The target is a GIY-YIG domain-containing protein from Clavicipitaceae.

Target sequence: MFNNIPLNQIYTNINELSIICLIKKNLTKQIGIYSIVNNNDGKMYIGSSMNLAKRILEHINNKQSNIYLQNAISKYKLENFTLYNLEFLYTDNNLSKTELNIQLIEMEQKYLDLFDNKYNINPTAGKSRIGAKHTEATRELMSKVRQENP

Starting binder: DGLYLLIKVKSNAAILQVHLVLMRRLRRAGVEVEIEPVLTTDPDGNLYVRFEVVNPEKLSRRERRKLRRVFRRSERELERIVRRVERAIERRRR

A model of the two together, with the target as the first chain:
Amino acid sequence: MFNNIPLNQIYTNINELSIICLIKKNLTKQIGIYSIVNNNDGKMYIGSSMNLAKRILEHINNKQSNIYLQNAISKYKLENFTLYNLEFLYTDNNLSKTELNIQLIEMEQKYLDLFDNKYNINPTAGKSRIGAKHTEATRELMSKVRQENP
Amino acid sequence: DGLYLLIKVKSNAAILQVHLVLMRRLRRAGVEVEIEPVLTTDPDGNLYVRFEVVNPEKLSRRERRKLRRVFRRSERELERIVRRVERAIERRRR
């Protein structure tokens, strides 16, 4: 049923409504790791989500996003960013939500370690909670500590 | 136009890493250009990425020569990068 979904995982012009519709169509209820890449300098944001479409649209709409990523989108414009879906986590019918999240964090850490030019504030996966109240607490802590670029 | 680099890949992470390395090398060579991945498959289902220049007509003859040199000189290292990234992905599978 998921023929060629991995091959259909790079989206350019993510400001365009037709591309946003494709993101919704293809990535709703998909679990995995993504990267939003600035075409001008290769700097990227790496994230994970239990619902990729929802999380990616939060970044596009600047809701619960990353301040460095959003500053870059404001400067370079959203059309100059490319979405890469790096890996999907297929569901095992015996795994709980908690077990899936643990696997997702481990998978995200792999990609955080693989790429170095990033908007990500914390180099450790698991502090950037997707669609949860914990995200606000984590963001407040990080804002208090630093706003340094790498 | 002949301004492309073709690489066999198995993952979007490898495509992304190759993209980033090429952008860095082009900037170091003084070539300001945007490149984009174009995916293709062969009849056996093997996946390839071709990196093409966006708006190649805006490049001077000198810039075109530099870009071709970067692509040619990068090919072997990029193939190694693909293998490294894809091995890392396989190790983390389960």

All structures and binding effects described here are computed predictions, not experimental measurements.

Round 1 makes the binder edits His19→Tyr and Arg92→Met, which together are predicted to strengthen binding and give the new reference. In the first helix, Tyr19 trades a hydrogen bond to target Tyr84 for one to the target's Asn39 backbone. In the second, Met92 stays against target Lys110 and adds a hydrogen bond to it through its own backbone.

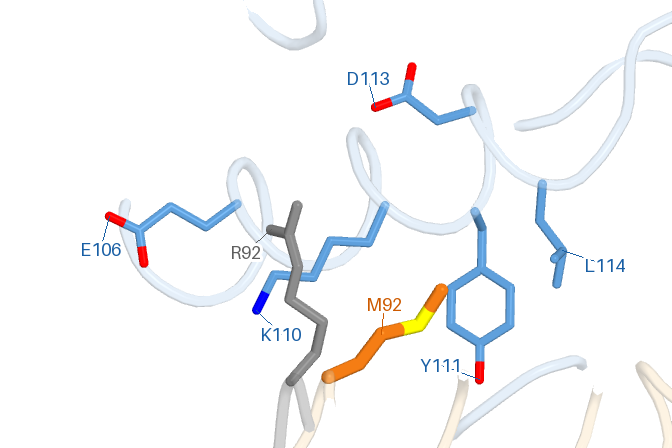
Arg92→Met near target Lys110, Tyr111 and Leu114, with the old side chain gray, the new one orange and target residues blue. Dashes in these pictures mark polar contacts in a single prediction; only those that persist from model to model count as bonds in the text.

Round 2 introduces Arg27→His and Pro37→Ile, and the variant is expected to be a weaker binder than the reference. The shorter His27 loses arginine's hydrogen bond to the backbone of target Asn40, Ile37 in the first strand only grazes the target, and the binder shifts. Neither edit is kept.

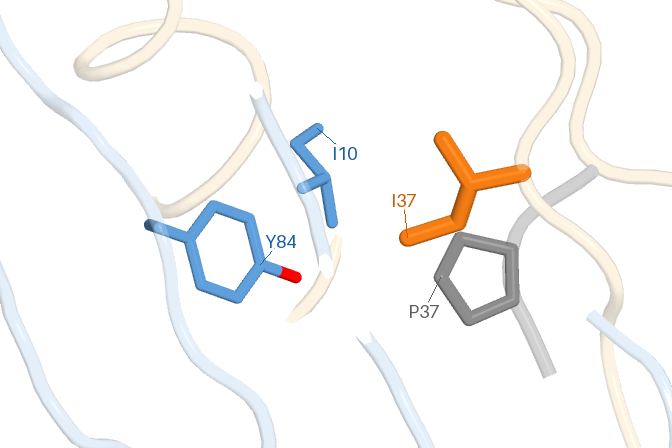
Pro37→Ile with target Ile10 and Tyr84.

In round 3, the reversion Tyr19→His is predicted to be beneficial and becomes the reference. His19 regains its hydrogen bond to target Tyr84, and binder Leu20 and Met23 pick up contacts. Only Arg92→Met now differs from the start, so that edit accounts for the earlier predicted gain.

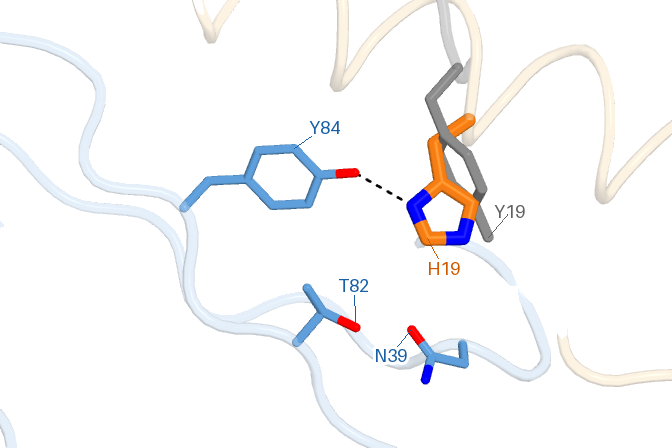
Tyr19→His with target Asn39, Thr82 and Tyr84.

Round 4 pairs Asn12→His with Arg84→Gln and is predicted to weaken binding sharply, so both are dropped. His12 keeps the hydrogen bond to the backbone of target Asn85 but moves from target Ile10 to Gln9, perhaps because the ring fits poorly. Binder position 84 makes no stable contact before or after, and the contacts hardly explain so large a loss.

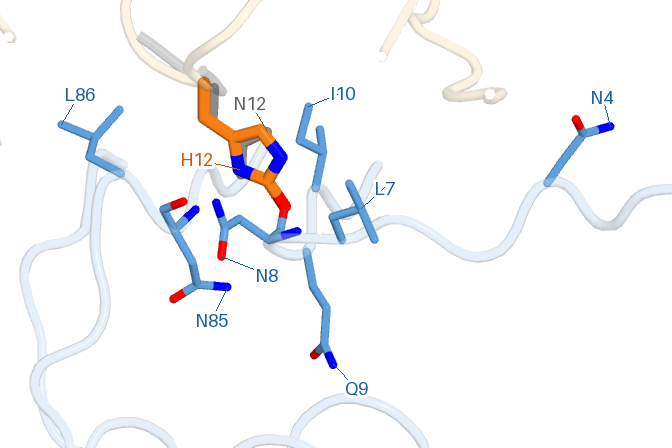
Asn12→His with target Gln9, Ile10 and Asn85.

Glu36→Lys and Arg93→Gln, in round 5, are predicted to be deleterious and are discarded. Binder position 36 only brushes target Thr12 with either residue. Gln93 replaces the salt bridge to target Glu87 with a hydrogen bond, and binder Met92 leaves target Tyr111. The lost charge pairing is a plausible cause.

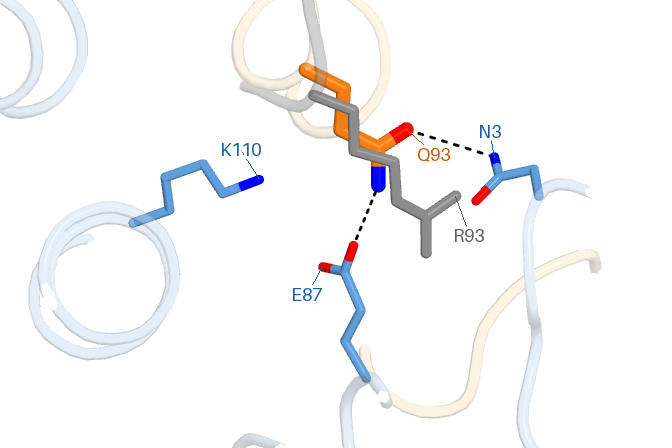
Arg93→Gln near target Glu87 and Lys110, with the old binder overlaid on the new pose.

Round 6 tests Leu16→Ser alone, which is expected to give a much weaker binder. In the reference, Leu16 extends from the first helix into a hydrophobic patch formed by target Val37, Met44, Tyr84 and Phe115. Small, polar serine probably cannot fill it, and no reliable binding pose emerges. Leucine stays.

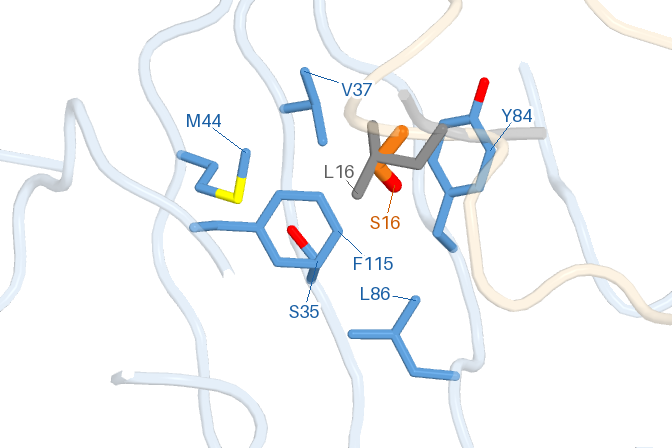
Leu16→Ser overlaid on the reference pose, with target Val37, Met44, Tyr84 and Phe115.

Round 7 combines Arg84→Tyr and Arg93→Met, is predicted to be strongly deleterious, and leaves the reference unchanged. Binder Tyr84 finds a contact with target Leu141, while Met93 lies against target Glu87 but cannot form a salt bridge. Binder Met92 again loses target Tyr111. The added nonpolar contact apparently does not compensate, though neither edit can be singled out.

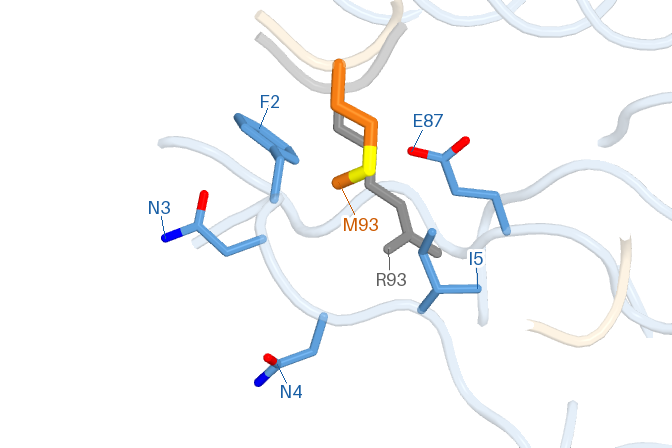
Arg93→Met near target Glu87, with the old binder overlaid on the new pose.

In round 8, Leu20→Ala and Thr40→Val are predicted to strengthen binding, and both enter the reference. Ala20 still touches target Gly42 but gives up Met44 and Phe115. Val40 rests against target Phe2, Asn3 and Asn4, where threonine had no lasting contact. The pose shifts, bringing binder Leu6 to target Phe2 and binder Leu16 to target Leu86, while Met92 loses its backbone hydrogen bond. The smaller alanine may let the helix reseat, and valine suits both a strand and a neighboring aromatic ring, but their contributions are not separated.

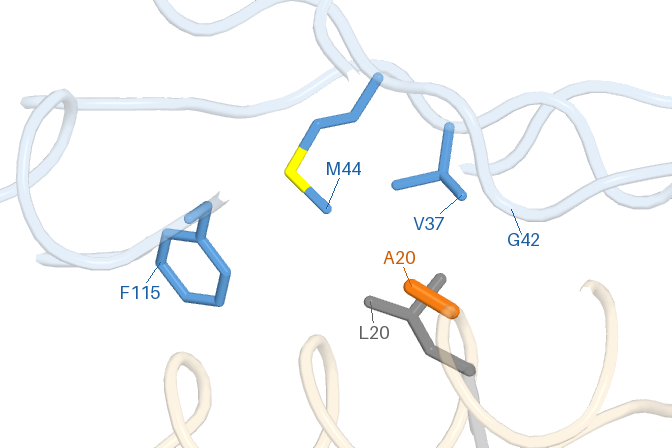
Leu20→Ala with target Val37, Gly42, Met44 and Phe115.

Round 9 applies Leu16→Ser with Tyr48→Trp, for a large predicted weakening of binding, and is rejected. The binder adopts a different pose, with Ser16 away from the hydrophobic patch and beside target Ile102, Gln103 and Glu106. In the second strand, Trp48 lacks the contact that tyrosine made with target Phe2.

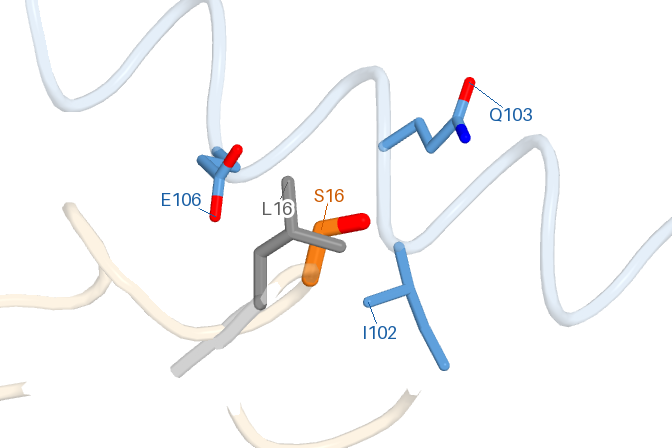
Leu16→Ser near target Ile102, Gln103 and Glu106, with the old binder overlaid on the new pose.

Round 10 makes Leu16→Ser alone in the current reference. The edit is again predicted to be strongly deleterious and is not kept. The model cannot place the binder with confidence, so losing this leucine is enough to undermine the revised interface too.

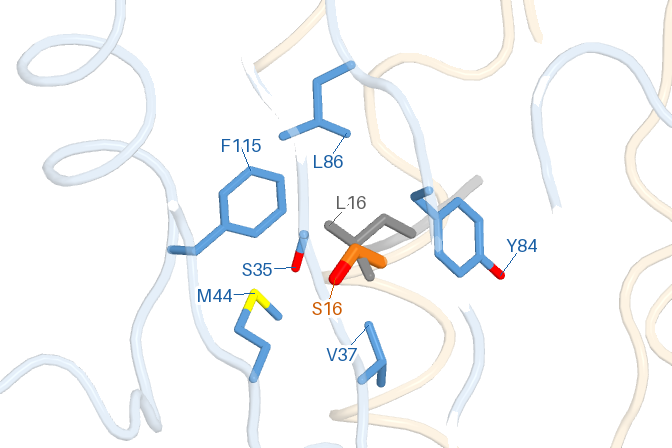
Leu16→Ser overlaid on the reference pose, with target Val37, Met44, Tyr84, Leu86 and Phe115.

With Leu16→Ser and Glu34→Lys, the round 11 variant is expected to be a far weaker binder and is set aside. Binder Glu34, in a loop, only skims target Asn39 and Asn80. Reversing its charge does not make up for the leucine, and the pose remains unresolved.

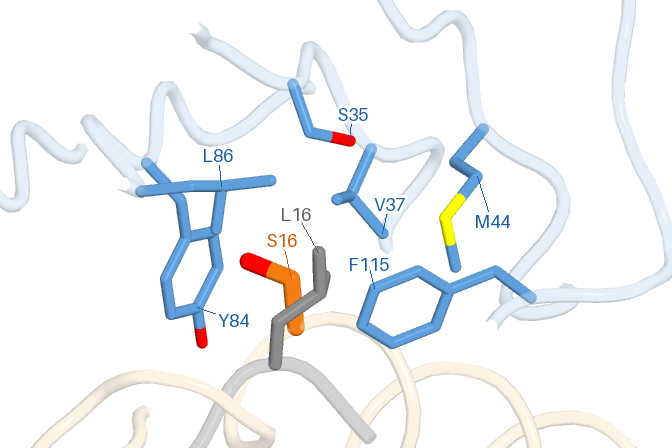
Leu16→Ser overlaid on the reference pose, with target Val37, Met44 and Tyr84.

Round 12 joins Leu16→Ser to Arg27→Asn, a pair predicted to weaken binding greatly and likewise dropped. Binder Arg27 lies against target Asp41 in the reference, whereas the variant has no dependable pose. Because Ser16 alone has that effect, little can be inferred about Asn27.

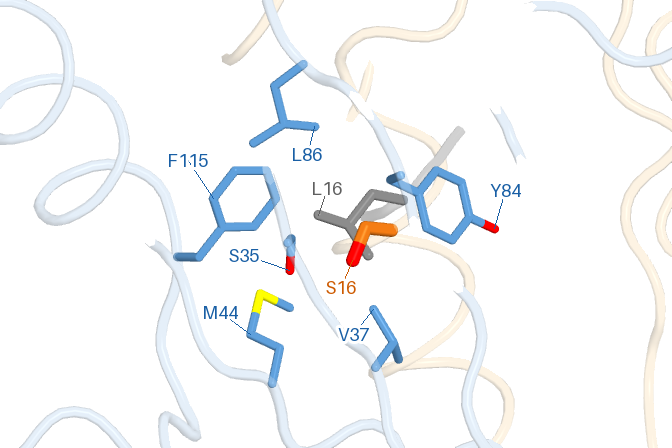
Leu16→Ser overlaid on the reference pose, with target Tyr84, Leu86 and Phe115.

In round 13, Met23→Leu and Met92→Tyr are predicted to be deleterious, and the reference stands. Leu23 keeps target Asn39 but exchanges Asn40 and Asp41 for Gly42. Tyr92 retains target Lys110 while losing Tyr111 and Leu114. Flexible methionine may follow these surfaces better than a branched chain or a rigid ring.

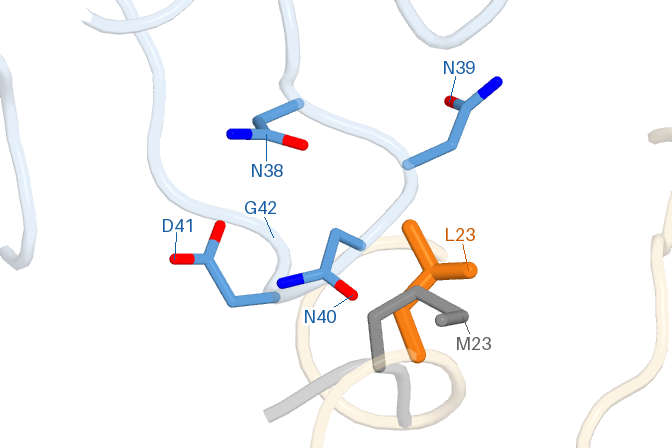
Met23→Leu with target Asn39, Asn40, Asp41 and Gly42.

Round 14 brings Arg24→Met and Arg50→Asn, which are expected to make a much weaker binder and are not retained. Met24 settles against target Asn39 and Asp41, but the shorter Asn50 loses the hydrogen bond to target Asn4. The pose shifts, separating binder Leu6 from target Phe2 and binder Asn12 from target Asn8 and Ile10. A looser hold on the target's N-terminal segment may explain the result.

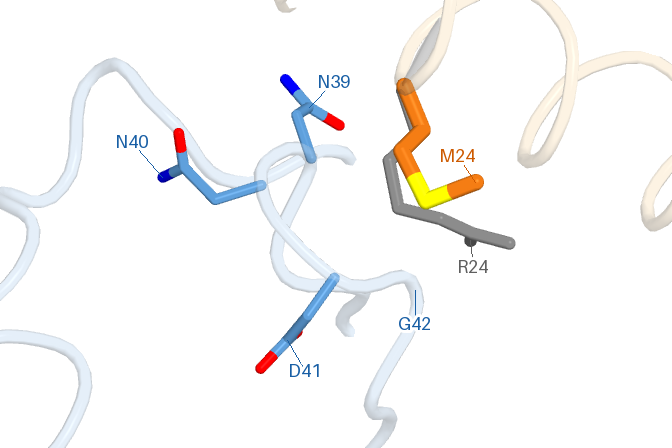
Arg24→Met near target Asn39 and Asp41, with the old binder overlaid on the new pose.

Ala88→Phe, in round 15, is predicted to be neutral and is not adopted. The ring extends from the second helix onto target Lys110 and Leu114, where alanine made only a marginal contact with Leu114. Binder Met92 already covers both, which may be why the extra bulk adds little.

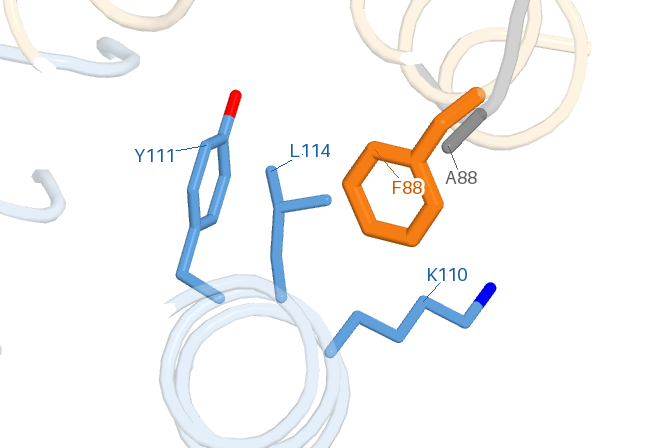
Ala88→Phe with target Lys110, Tyr111 and Leu114.

Round 16 tests Tyr48→Trp alone, with essentially no predicted change in binding, so tyrosine stays. Either ring rests against target Phe2. This tolerance points to Ser16 as the source of the loss in round 9.

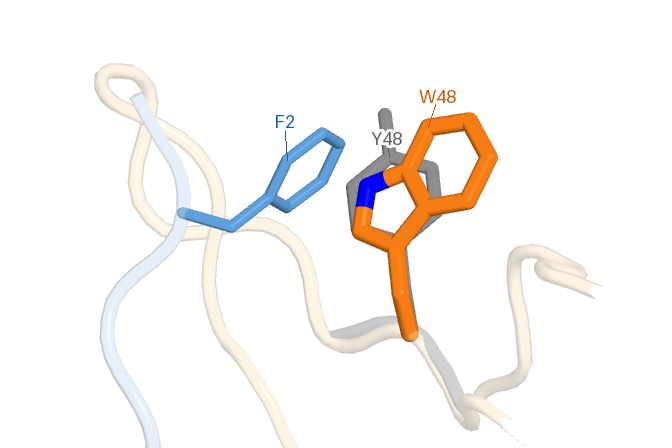
Tyr48→Trp with target Phe2.

Round 17 makes Glu34→Lys and Arg93→Ala, which are predicted to weaken binding and are discarded. Lys34 gains hydrogen bonds to target Asn13 and the backbone of target Glu79, but Ala93 loses the salt bridge to target Glu87 and has no stable contact. The new bonds apparently fail to offset that loss.

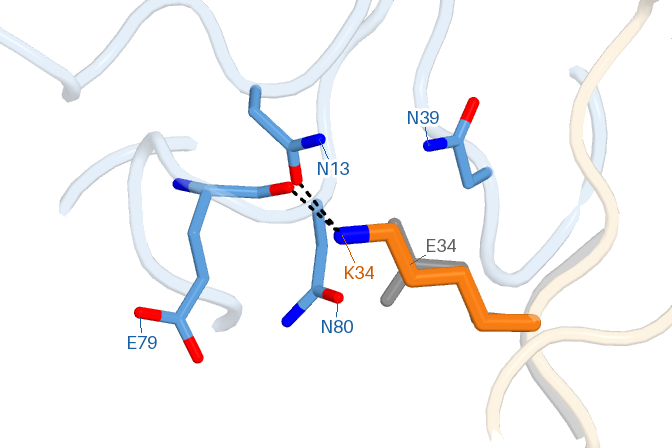
Glu34→Lys near target Asn13, Asn39, Glu79 and Asn80, with the old binder overlaid on the new pose.

The best design is the round 8 reference, carrying Leu20→Ala, Thr40→Val and Arg92→Met. It has a confidently modelled interface and is expected to be a much stronger binder than the start.

Final binder: DGLYLLIKVKSNAAILQVHAVLMRRLRRAGVEVEIEPVLVTDPDGNLYVRFEVVNPEKLSRRERRKLRRVFRRSERELERIVRRVERAIERMRR

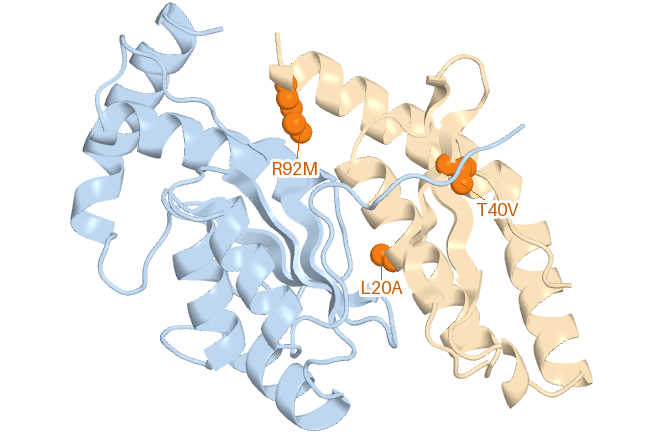
The final complex, with the target pale blue, the binder pale orange and side chains that differ from the start as orange spheres.

Against this target, the predictions most clearly favor a sizeable hydrophobic side chain at binder position 16, where leucine fills the patch of target Val37, Met44, Tyr84, Leu86 and Phe115. Along the same helix, they prefer histidine to tyrosine at 19, hydrogen bonding to target Tyr84. Evidence from paired edits also supports Asn12, Met23 and a small Ala20.

The binder's first strand holds the target's N-terminal segment, with backbone hydrogen bonds from Leu39 and Thr41 to target Ile5 and Asn3. Here the predictions favor nonpolar Val40, introduced together with Ala20, and accept tyrosine or tryptophan at 48 against target Phe2. On the second helix, they favor flexible, nonpolar Met92 against target Lys110, Tyr111 and Leu114, and positively charged Arg93 opposite target Glu87.

The clearest edit to avoid is serine at binder position 16. Every variant that replaces binder Arg93, Arg84, Arg50, Arg27 or Arg24 is also predicted to bind more weakly, although each includes a second edit. Added bulk at binder position 88 or 48 brings no predicted benefit.